Interviewer: One tryptophan stands out on this target, an ArsR family transcriptional regulator from bacteria. Here are the sequences.

Target: MTATVDDVFAALASPVRRDLLRLLLDGERTVNDLAAHFAMARPSVSEHLRVLRETGLVAETRHGRERRYRLEPGPLMGLADWLHPYERFWRRKLADLRTVLDEEDDS

Starting binder: SRKIREIIRKLDEFLEELEEAVENGEDPEEYIEFLRSAKELIEIAIEKTDNEEIIEALEEIKEDMEIALAIIEIVEEAKEAQ

Here is the predicted structure of the unmutated complex.
Amino acid sequence: MTATVDDVFAALASPVRRDLLRLLLDGERTVNDLAAHFAMARPSVSEHLRVLRETGLVAETRHGRERRYRLEPGPLMGLADWLHPYERFWRRKLADLRTVLDEEDDS
Amino acid sequence: SRKIREIIRKLDEFLEELEEAVENGEDPEEYIEFLRSAKELIEIAIEKTDNEEIIEALEEIKEDMEIALAIIEIVEEAKEAQ
């Protein structure tokens, strides 16, 4: 299943989830290893990892009773394709803002 | 308000340049520079107004740009790790 641009954006709006991805840049890590980097409960870290897995940004493998996570670069490597909706969104927001500014000046 | 309108015009110009860079498949590092420059302009615009509606809109755009910057930086780091 391929995540949409909106799904990837929503998943990475969380600083915790961005930090999790950064930790995975150097290779696979266990849940215990990842959780050790945060001041939150292990189930909370696991929930963030679930969100990342469901968007395709990480993959999970089982090694015995242990769960290991690795970065999936595919959704990230389509950068140009997902930037287009952002720039159009920002330009639309700027146009709306110009309208607000025009109304303020008329007041 | 006049200074904010000028900043908004400059932001629109930066976004047009970003769109062209994206369409031409340019280096992601140039996207980082465009977004950082845009974020700095937004910060200046927020300082130039006390209109809460304008501030809220600018903060929303800024937050989205910060997220995009963080994603691009992760992409660049992932490329270097390969």
């Amino acid at each position: 299943m391929t995540a949409t641009v909106d799904d990837v954006f929503a998943a990475l709006a969380s600083p915790v989830r961005r930090d999790l991805l950064r930790l995975l840049l150097d290779g696979e890590r266990t849940v215990n290893d990842l959780a050790a980097h945060f001041a939150m409960a292990r189930p909370s870290v696991s929930e963030h990892l679930r969100v990342l897995r469901e968007t395709g940004l990480v993959a999970e493998t089982r090694h015995g009773r242990e769960r290991r996570y690795r970065l999936e670069p595919g959704p990230l490597m389509g950068l140009a394709d997902w930037l287009h909706p952002y720039e159009r969104f920002w330009r639309r927001k700027l146009a709306d803002l110009r309208t607000v500014l025009d109304e303020e000046d008329d007041s | 308000s006049r200074k904010i309108r000028e900043i908004i015009r400059k932001l629109d110009e930066f976004l047009e340049e970003l769109e062209e860079a994206v369409e031409n498949g340019e280096d992601p590092e140039e996207y980082i520079e465009f977004l950082r420059s845009a974020k700095e302009l937004i910060e200046i615009a927020i300082e130039k107004t006390d209109n809460e509606e304008i501030i809220e809109a600018l903060e929303e755009i800024k937050e989205d740009m910060e997220i995009a910057l963080a994603i691009i930086e992760i992409v660049e780091e992932a490329k270097e790790a390969q």

Where does that tryptophan sit?

Designer: The target's Trp90 lies on a helix, where all three binder helices meet it. Every structure and outcome here is a computed prediction, untested by experiment. Each step makes substitutions in the template, meaning the best binder so far, and is judged against it.

Interviewer: What does valine in place of Ile54 do?

Designer: It is predicted to be neutral, so the template stays. In the binder's third helix, isoleucine touches the target's Leu97, Val100 and Leu101. The shorter valine keeps only Leu97, suggesting the extra reach is dispensable.

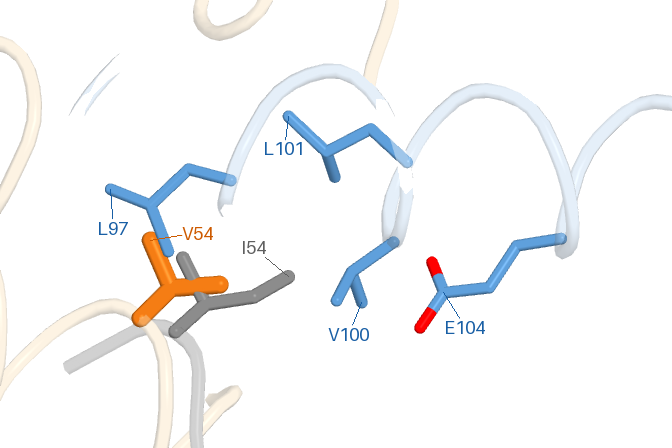
Valine in place of Ile54, with the old side chain gray, the new one orange, and the target's Leu97, Val100 and Leu101 blue. In every panel, a dashed line is a polar contact in that particular model; some don't hold up in repeat predictions, and the text doesn't count them.

Interviewer: And glutamate in place of Asp12, with lysine in place of both Glu23 and Glu73?

Designer: Together they leave predicted binding about the same, and none is kept. In the first helix, the longer Glu12 forms a salt bridge with the target's Arg98, while Lys23 loses contact with the target's His84. Gain and loss may cancel. Position 73 stays marginal.

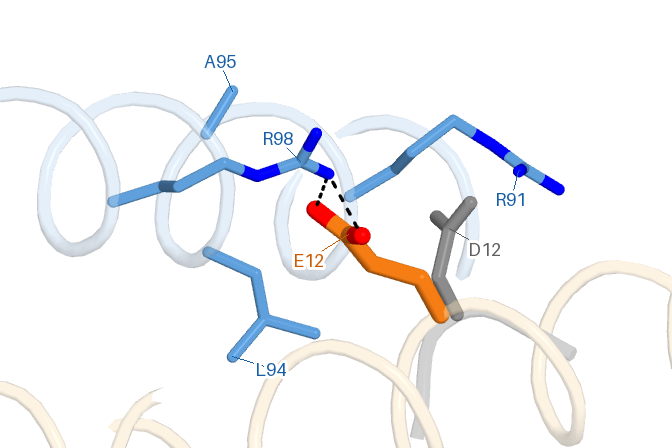
Glutamate in place of Asp12, near the target's Arg91, Leu94 and Arg98.

Interviewer: What about phenylalanine in place of Ala68?

Designer: The prediction is neutral, and alanine stays. This third-helix alanine touches only the target's Trp90, whereas the ring also reaches Phe9, Leu79, Trp82, Leu83 and Tyr86. The contacts don't explain why so much hydrophobic packing brings no benefit.

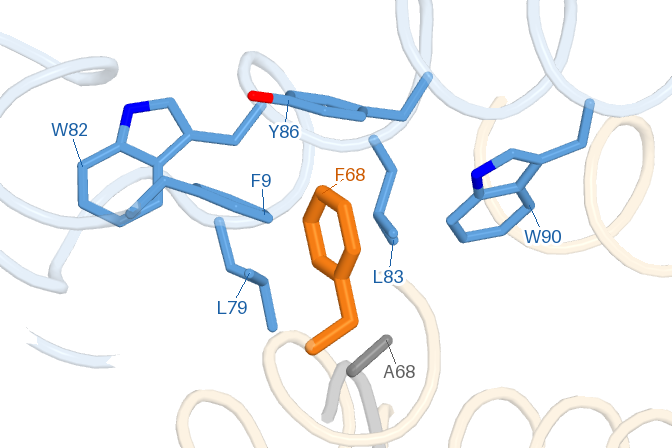
Phenylalanine in place of Ala68, among the target's Phe9, Trp82, Tyr86 and Trp90.

Interviewer: Take lysine in place of Arg5, tryptophan in place of Leu18 and glutamine in place of Glu60.

Designer: That is expected to be a weaker binder, and it is dropped. Lys5 preserves the salt bridges to the target's Asp102 and Asp105, and Trp18 adds packing on the target's Leu83 and Glu87. Gln60 loses the salt bridge to the target's Lys93, but no single substitution can be blamed.

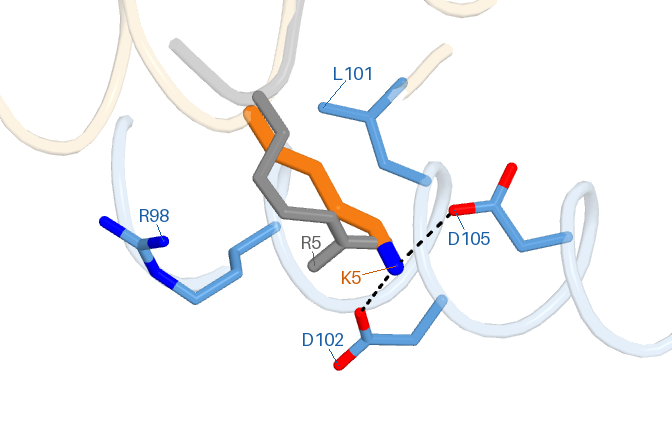
Lysine in place of Arg5, beside the target's Leu101, Asp102 and Asp105.

Interviewer: How does tyrosine in place of Val22 fare?

Designer: It is predicted to destabilize the complex, so it is not kept. From the first helix, valine rests against the target's Ala80 and His84, while tyrosine retains only His84. The bulky, rigid ring may fit poorly there.

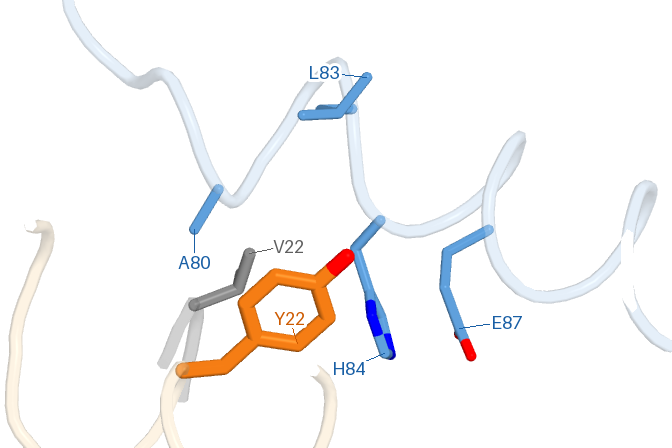
Tyrosine in place of Val22, near the target's Ala80 and His84.

Interviewer: And methionine in place of Glu53?

Designer: No real change is predicted, and the template stands. Either side chain lies against the target's Val100, so this third-helix position seems indifferent to losing its charge.

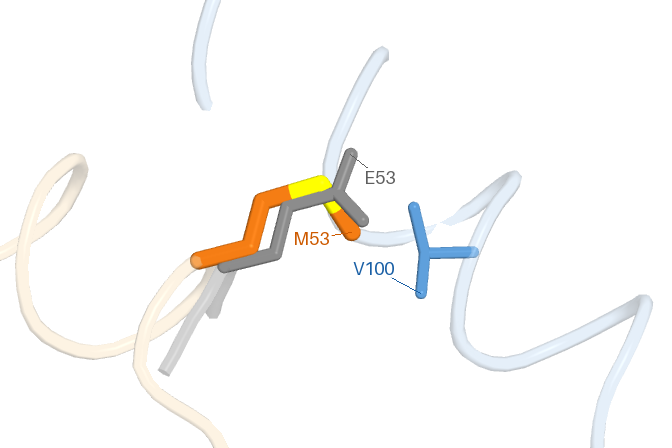
Methionine in place of Glu53, beside the target's Val100.

Interviewer: What happens with arginine in place of Glu16?

Designer: It is predicted to be neutral and is left behind. Glutamate, in the first helix, only grazes the target's Arg91. Arginine lies against it, and the added packing may offset repulsion between like charges.

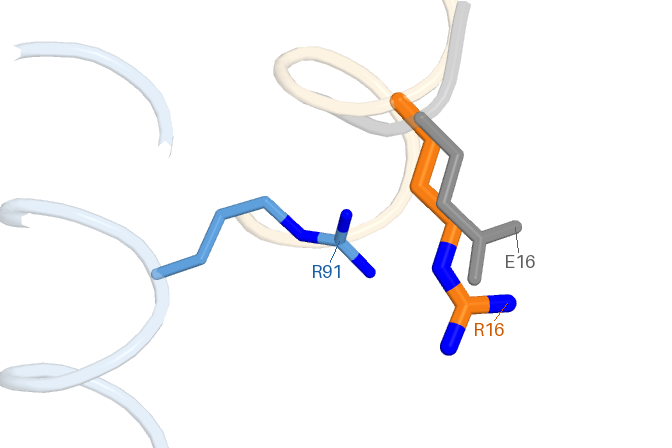
Arginine in place of Glu16, beside the target's Arg91.

Interviewer: What about leucine in place of Val22?

Designer: This is predicted to be beneficial, and it becomes the template. Leucine keeps the target's Ala80 and His84 and extends to Leu83. Compared with tyrosine, a flexible aliphatic side chain appears better shaped for this patch.

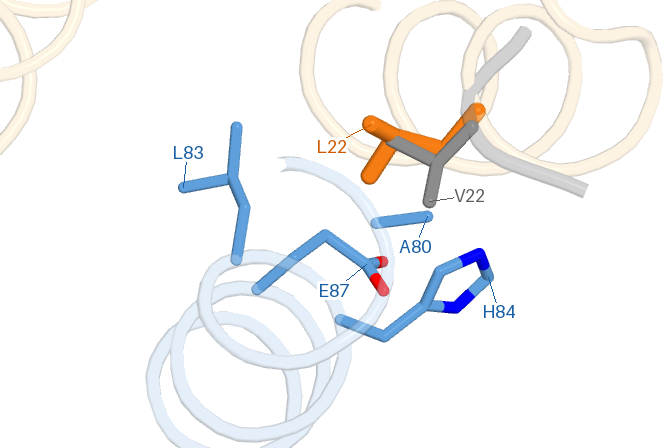
Leucine in place of Val22, with the target's Ala80, Leu83 and His84.

Interviewer: And lysine in place of Met65?

Designer: It is predicted to be strongly deleterious and is discarded. Methionine, in the third helix, lies against the target's Trp90. With lysine, no reliable arrangement of the complex emerges, so its contacts are unknown. Burying a charge in hydrophobic surroundings is a plausible cause.

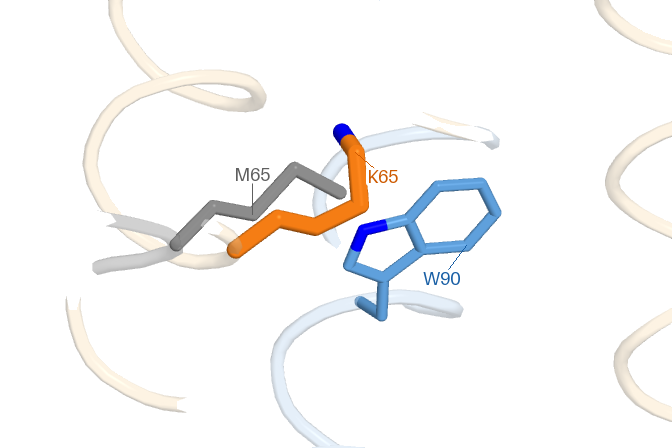
Lysine in place of Met65, with the target's Trp90.

Interviewer: Consider phenylalanine in place of both Leu11 and Leu35, with lysine in place of Glu19.

Designer: The combination is predicted to destabilize the complex, so the template holds. Phe11 still touches the target's Leu94, and Phe35, in the second helix, adds the target's Leu83 to its Trp90 contact. Lys19 removes a like-charge pairing with the target's Glu87 but loses the salt bridge to Arg91. Their effects cannot be separated.

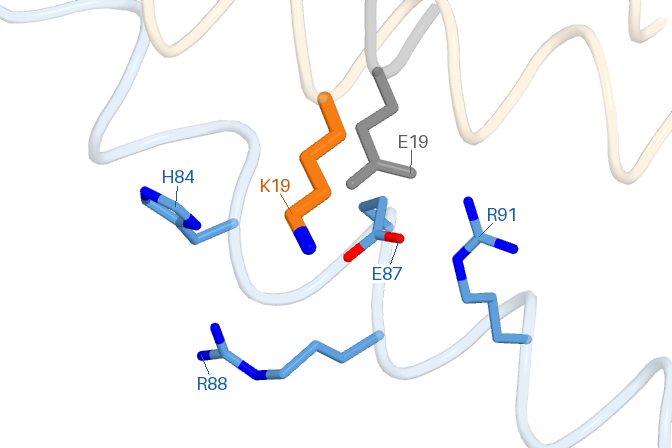
Lysine in place of Glu19, near the target's Glu87 and Arg91.

Interviewer: What about tyrosine in place of each of Arg5, Ile61 and Ala68?

Designer: A much weaker binder is expected, and it is set aside. Tyr5 trades salt bridges to the target's Asp102 and Asp105 for hydrogen bonds to Asp102 and the nearby backbone. Tyr61 keeps isoleucine's partners, the target's Trp90, Lys93 and Leu94. Position 68 shifts from the target's Phe9 and Trp82 to Leu83, Tyr86 and Trp90. Lost charge pairing or crowding around Trp90 could be responsible.

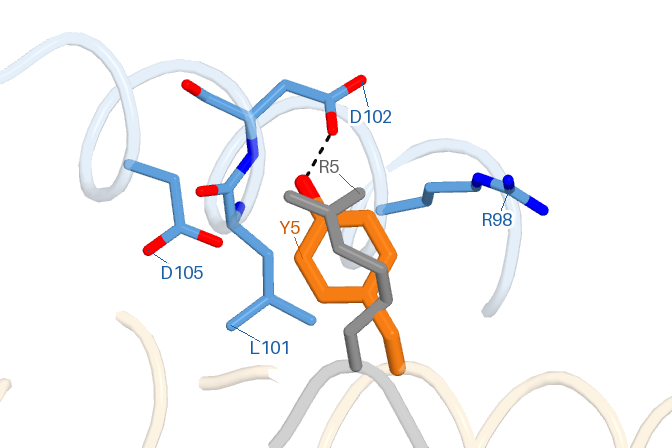
Tyrosine in place of Arg5, beside the target's Leu101, Asp102 and Asp105.

Interviewer: And lysine in place of Glu16, glycine in place of Glu19 and aspartate in place of Glu73?

Designer: These are predicted to stabilize the complex, and all three enter the template. In the previous template, both Glu16 and Glu19 form salt bridges with the target's Arg91. These vanish, although Lys16 still lies against it. Gly19 removes a negative charge beside the target's Glu87, and Asp73 only brushes the target's Arg22. Relieved repulsion might help, but the contacts don't single out a cause.

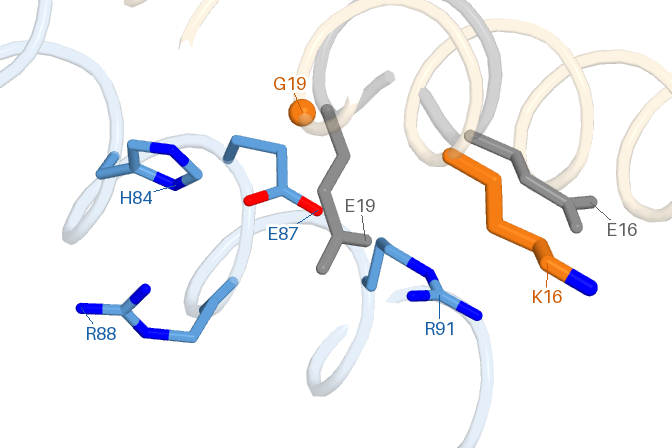
Glycine in place of Glu19 and lysine in place of Glu16, near the target's His84, Glu87 and Arg91.

Interviewer: What does phenylalanine in place of Ile72 do?

Designer: The prediction is deleterious, so isoleucine stays. This third-helix residue rests on the target's Trp82, and the ring exchanges that contact for Leu79. The binder's Glu23 also loses its packing on the target's His84. Perhaps the ring is too bulky to settle here.

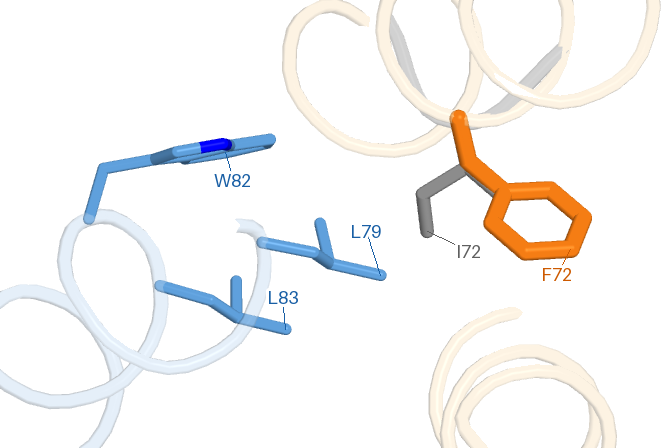
Phenylalanine in place of Ile72, near the target's Leu79 and Trp82.

Interviewer: And leucine in place of Ile72?

Designer: It is expected to be a much stronger binder and becomes the template. Leucine touches the target's Leu79 and Trp82 together. The binder's Leu22 now also reaches Leu79, and its Glu23 swaps packing on the target's His84 for a hydrogen bond. Leucine and isoleucine are the same size, so the gain probably comes from shape, with the branch farther from the backbone.

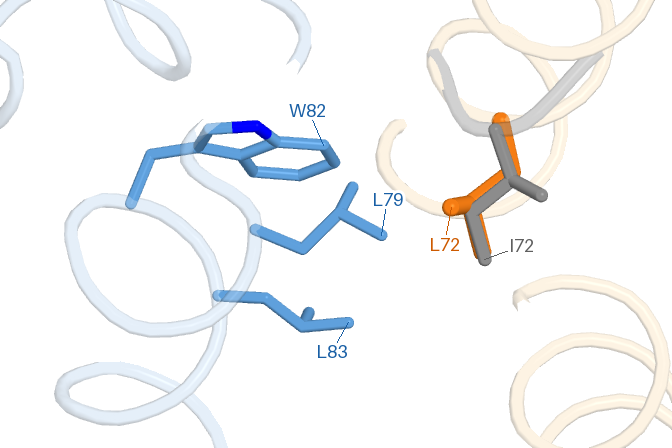
Leucine in place of Ile72, with the target's Leu79, Trp82 and Leu83.

Interviewer: How about glutamate in place of Arg9?

Designer: Predicted binding hardly moves, and the template is unchanged. This first-helix arginine has no lasting contact, and glutamate only skims the target's Arg98, probably too loosely for the opposite charges to matter.

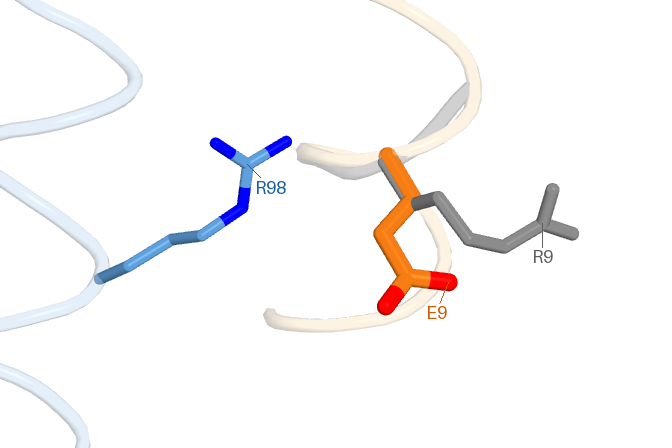
Glutamate in place of Arg9, near the target's Arg98.

Interviewer: And valine in place of Ile71?

Designer: That is predicted to be deleterious and is not adopted. From the third helix, isoleucine spans the target's Phe9, Leu12 and Trp82. Valine, one carbon smaller, loses Phe9 and likely leaves this hydrophobic pocket underfilled.

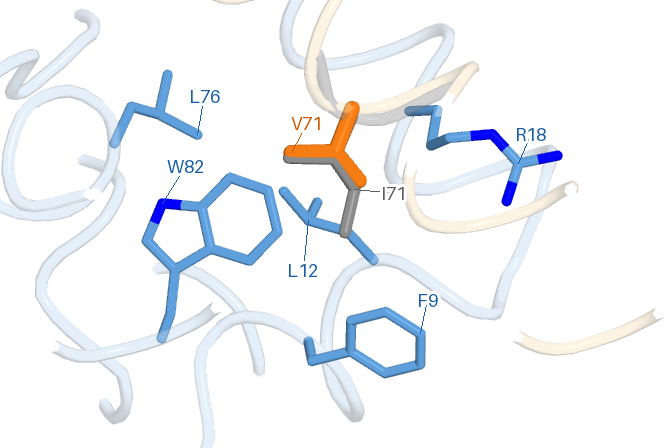
Valine in place of Ile71, among the target's Phe9, Leu12 and Trp82.

Interviewer: What about aspartate in place of Ile67?

Designer: It is predicted to destabilize the complex severely, so it is dropped. Isoleucine, also in the third helix, covers the target's Phe9 and Ala13. Aspartate loses both and hardly reaches the target's Arg18. A short, charged side chain seems a poor match for this nonpolar surface.

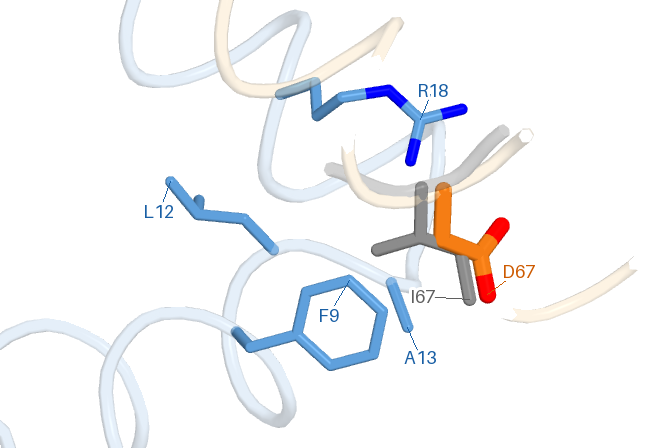
Aspartate in place of Ile67, near the target's Phe9, Ala13 and Arg18.

Interviewer: And glutamine in place of Glu60 by itself?

Designer: Alone it is predicted to be neutral, and glutamate stays. The third helix loses its salt bridge to the target's Lys93, apparently at little cost. That hints that the earlier setback with Gln60 involves positions 5 or 18, though the template differs.

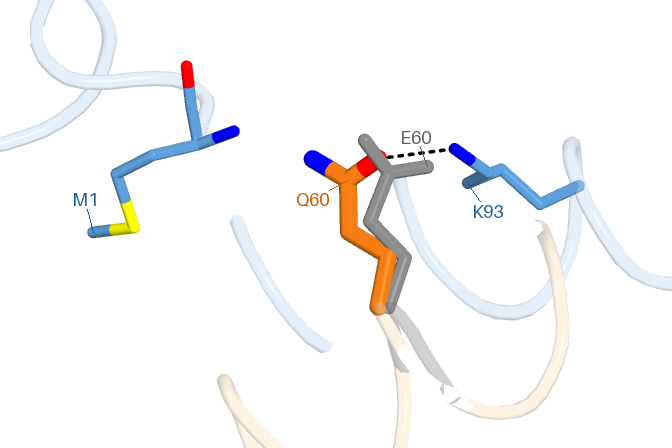
Glutamine in place of Glu60, near the target's Lys93.

Interviewer: Which design comes out best overall?

Designer: The one carrying Lys16, Gly19, Leu22, Leu72 and Asp73. It is expected to be a much stronger binder than the starting design, with a confidently modelled interface.

Final binder: SRKIREIIRKLDEFLKELGEALENGEDPEEYIEFLRSAKELIEIAIEKTDNEEIIEALEEIKEDMEIALAILDIVEEAKEAQ

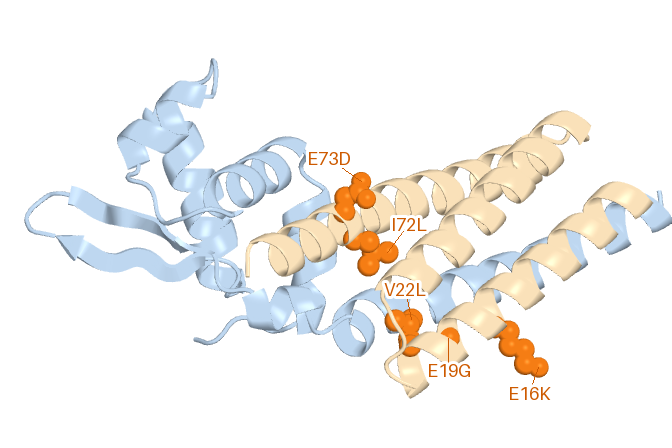
The final complex, with the target pale blue, the binder pale orange, and side chains that differ from the start as orange spheres.

Interviewer: So what does this target want from a binder?

Designer: The predictions favor well-fitted, medium-sized hydrophobic side chains. That means leucine at binder positions 22 and 72, against the target's patch around Leu79, Trp82 and Leu83. It also means isoleucine at 67 and 71, covering the target's Phe9, and methionine at 65, against Trp90. The binder's Leu15, Leu35 and Ile61 also surround that tryptophan, and its Arg5 pairs with the target's Asp102 and Asp105, although no step isolates their contributions.

Binder positions 9, 53, 54 and 60 tolerate the substitutions tried, and neither added contacts nor salt bridges guarantee a predicted gain. The predictions favor avoiding aromatic rings at 22 and 72, a smaller side chain at 71 and, above all, charged residues like lysine at 65 or aspartate at 67.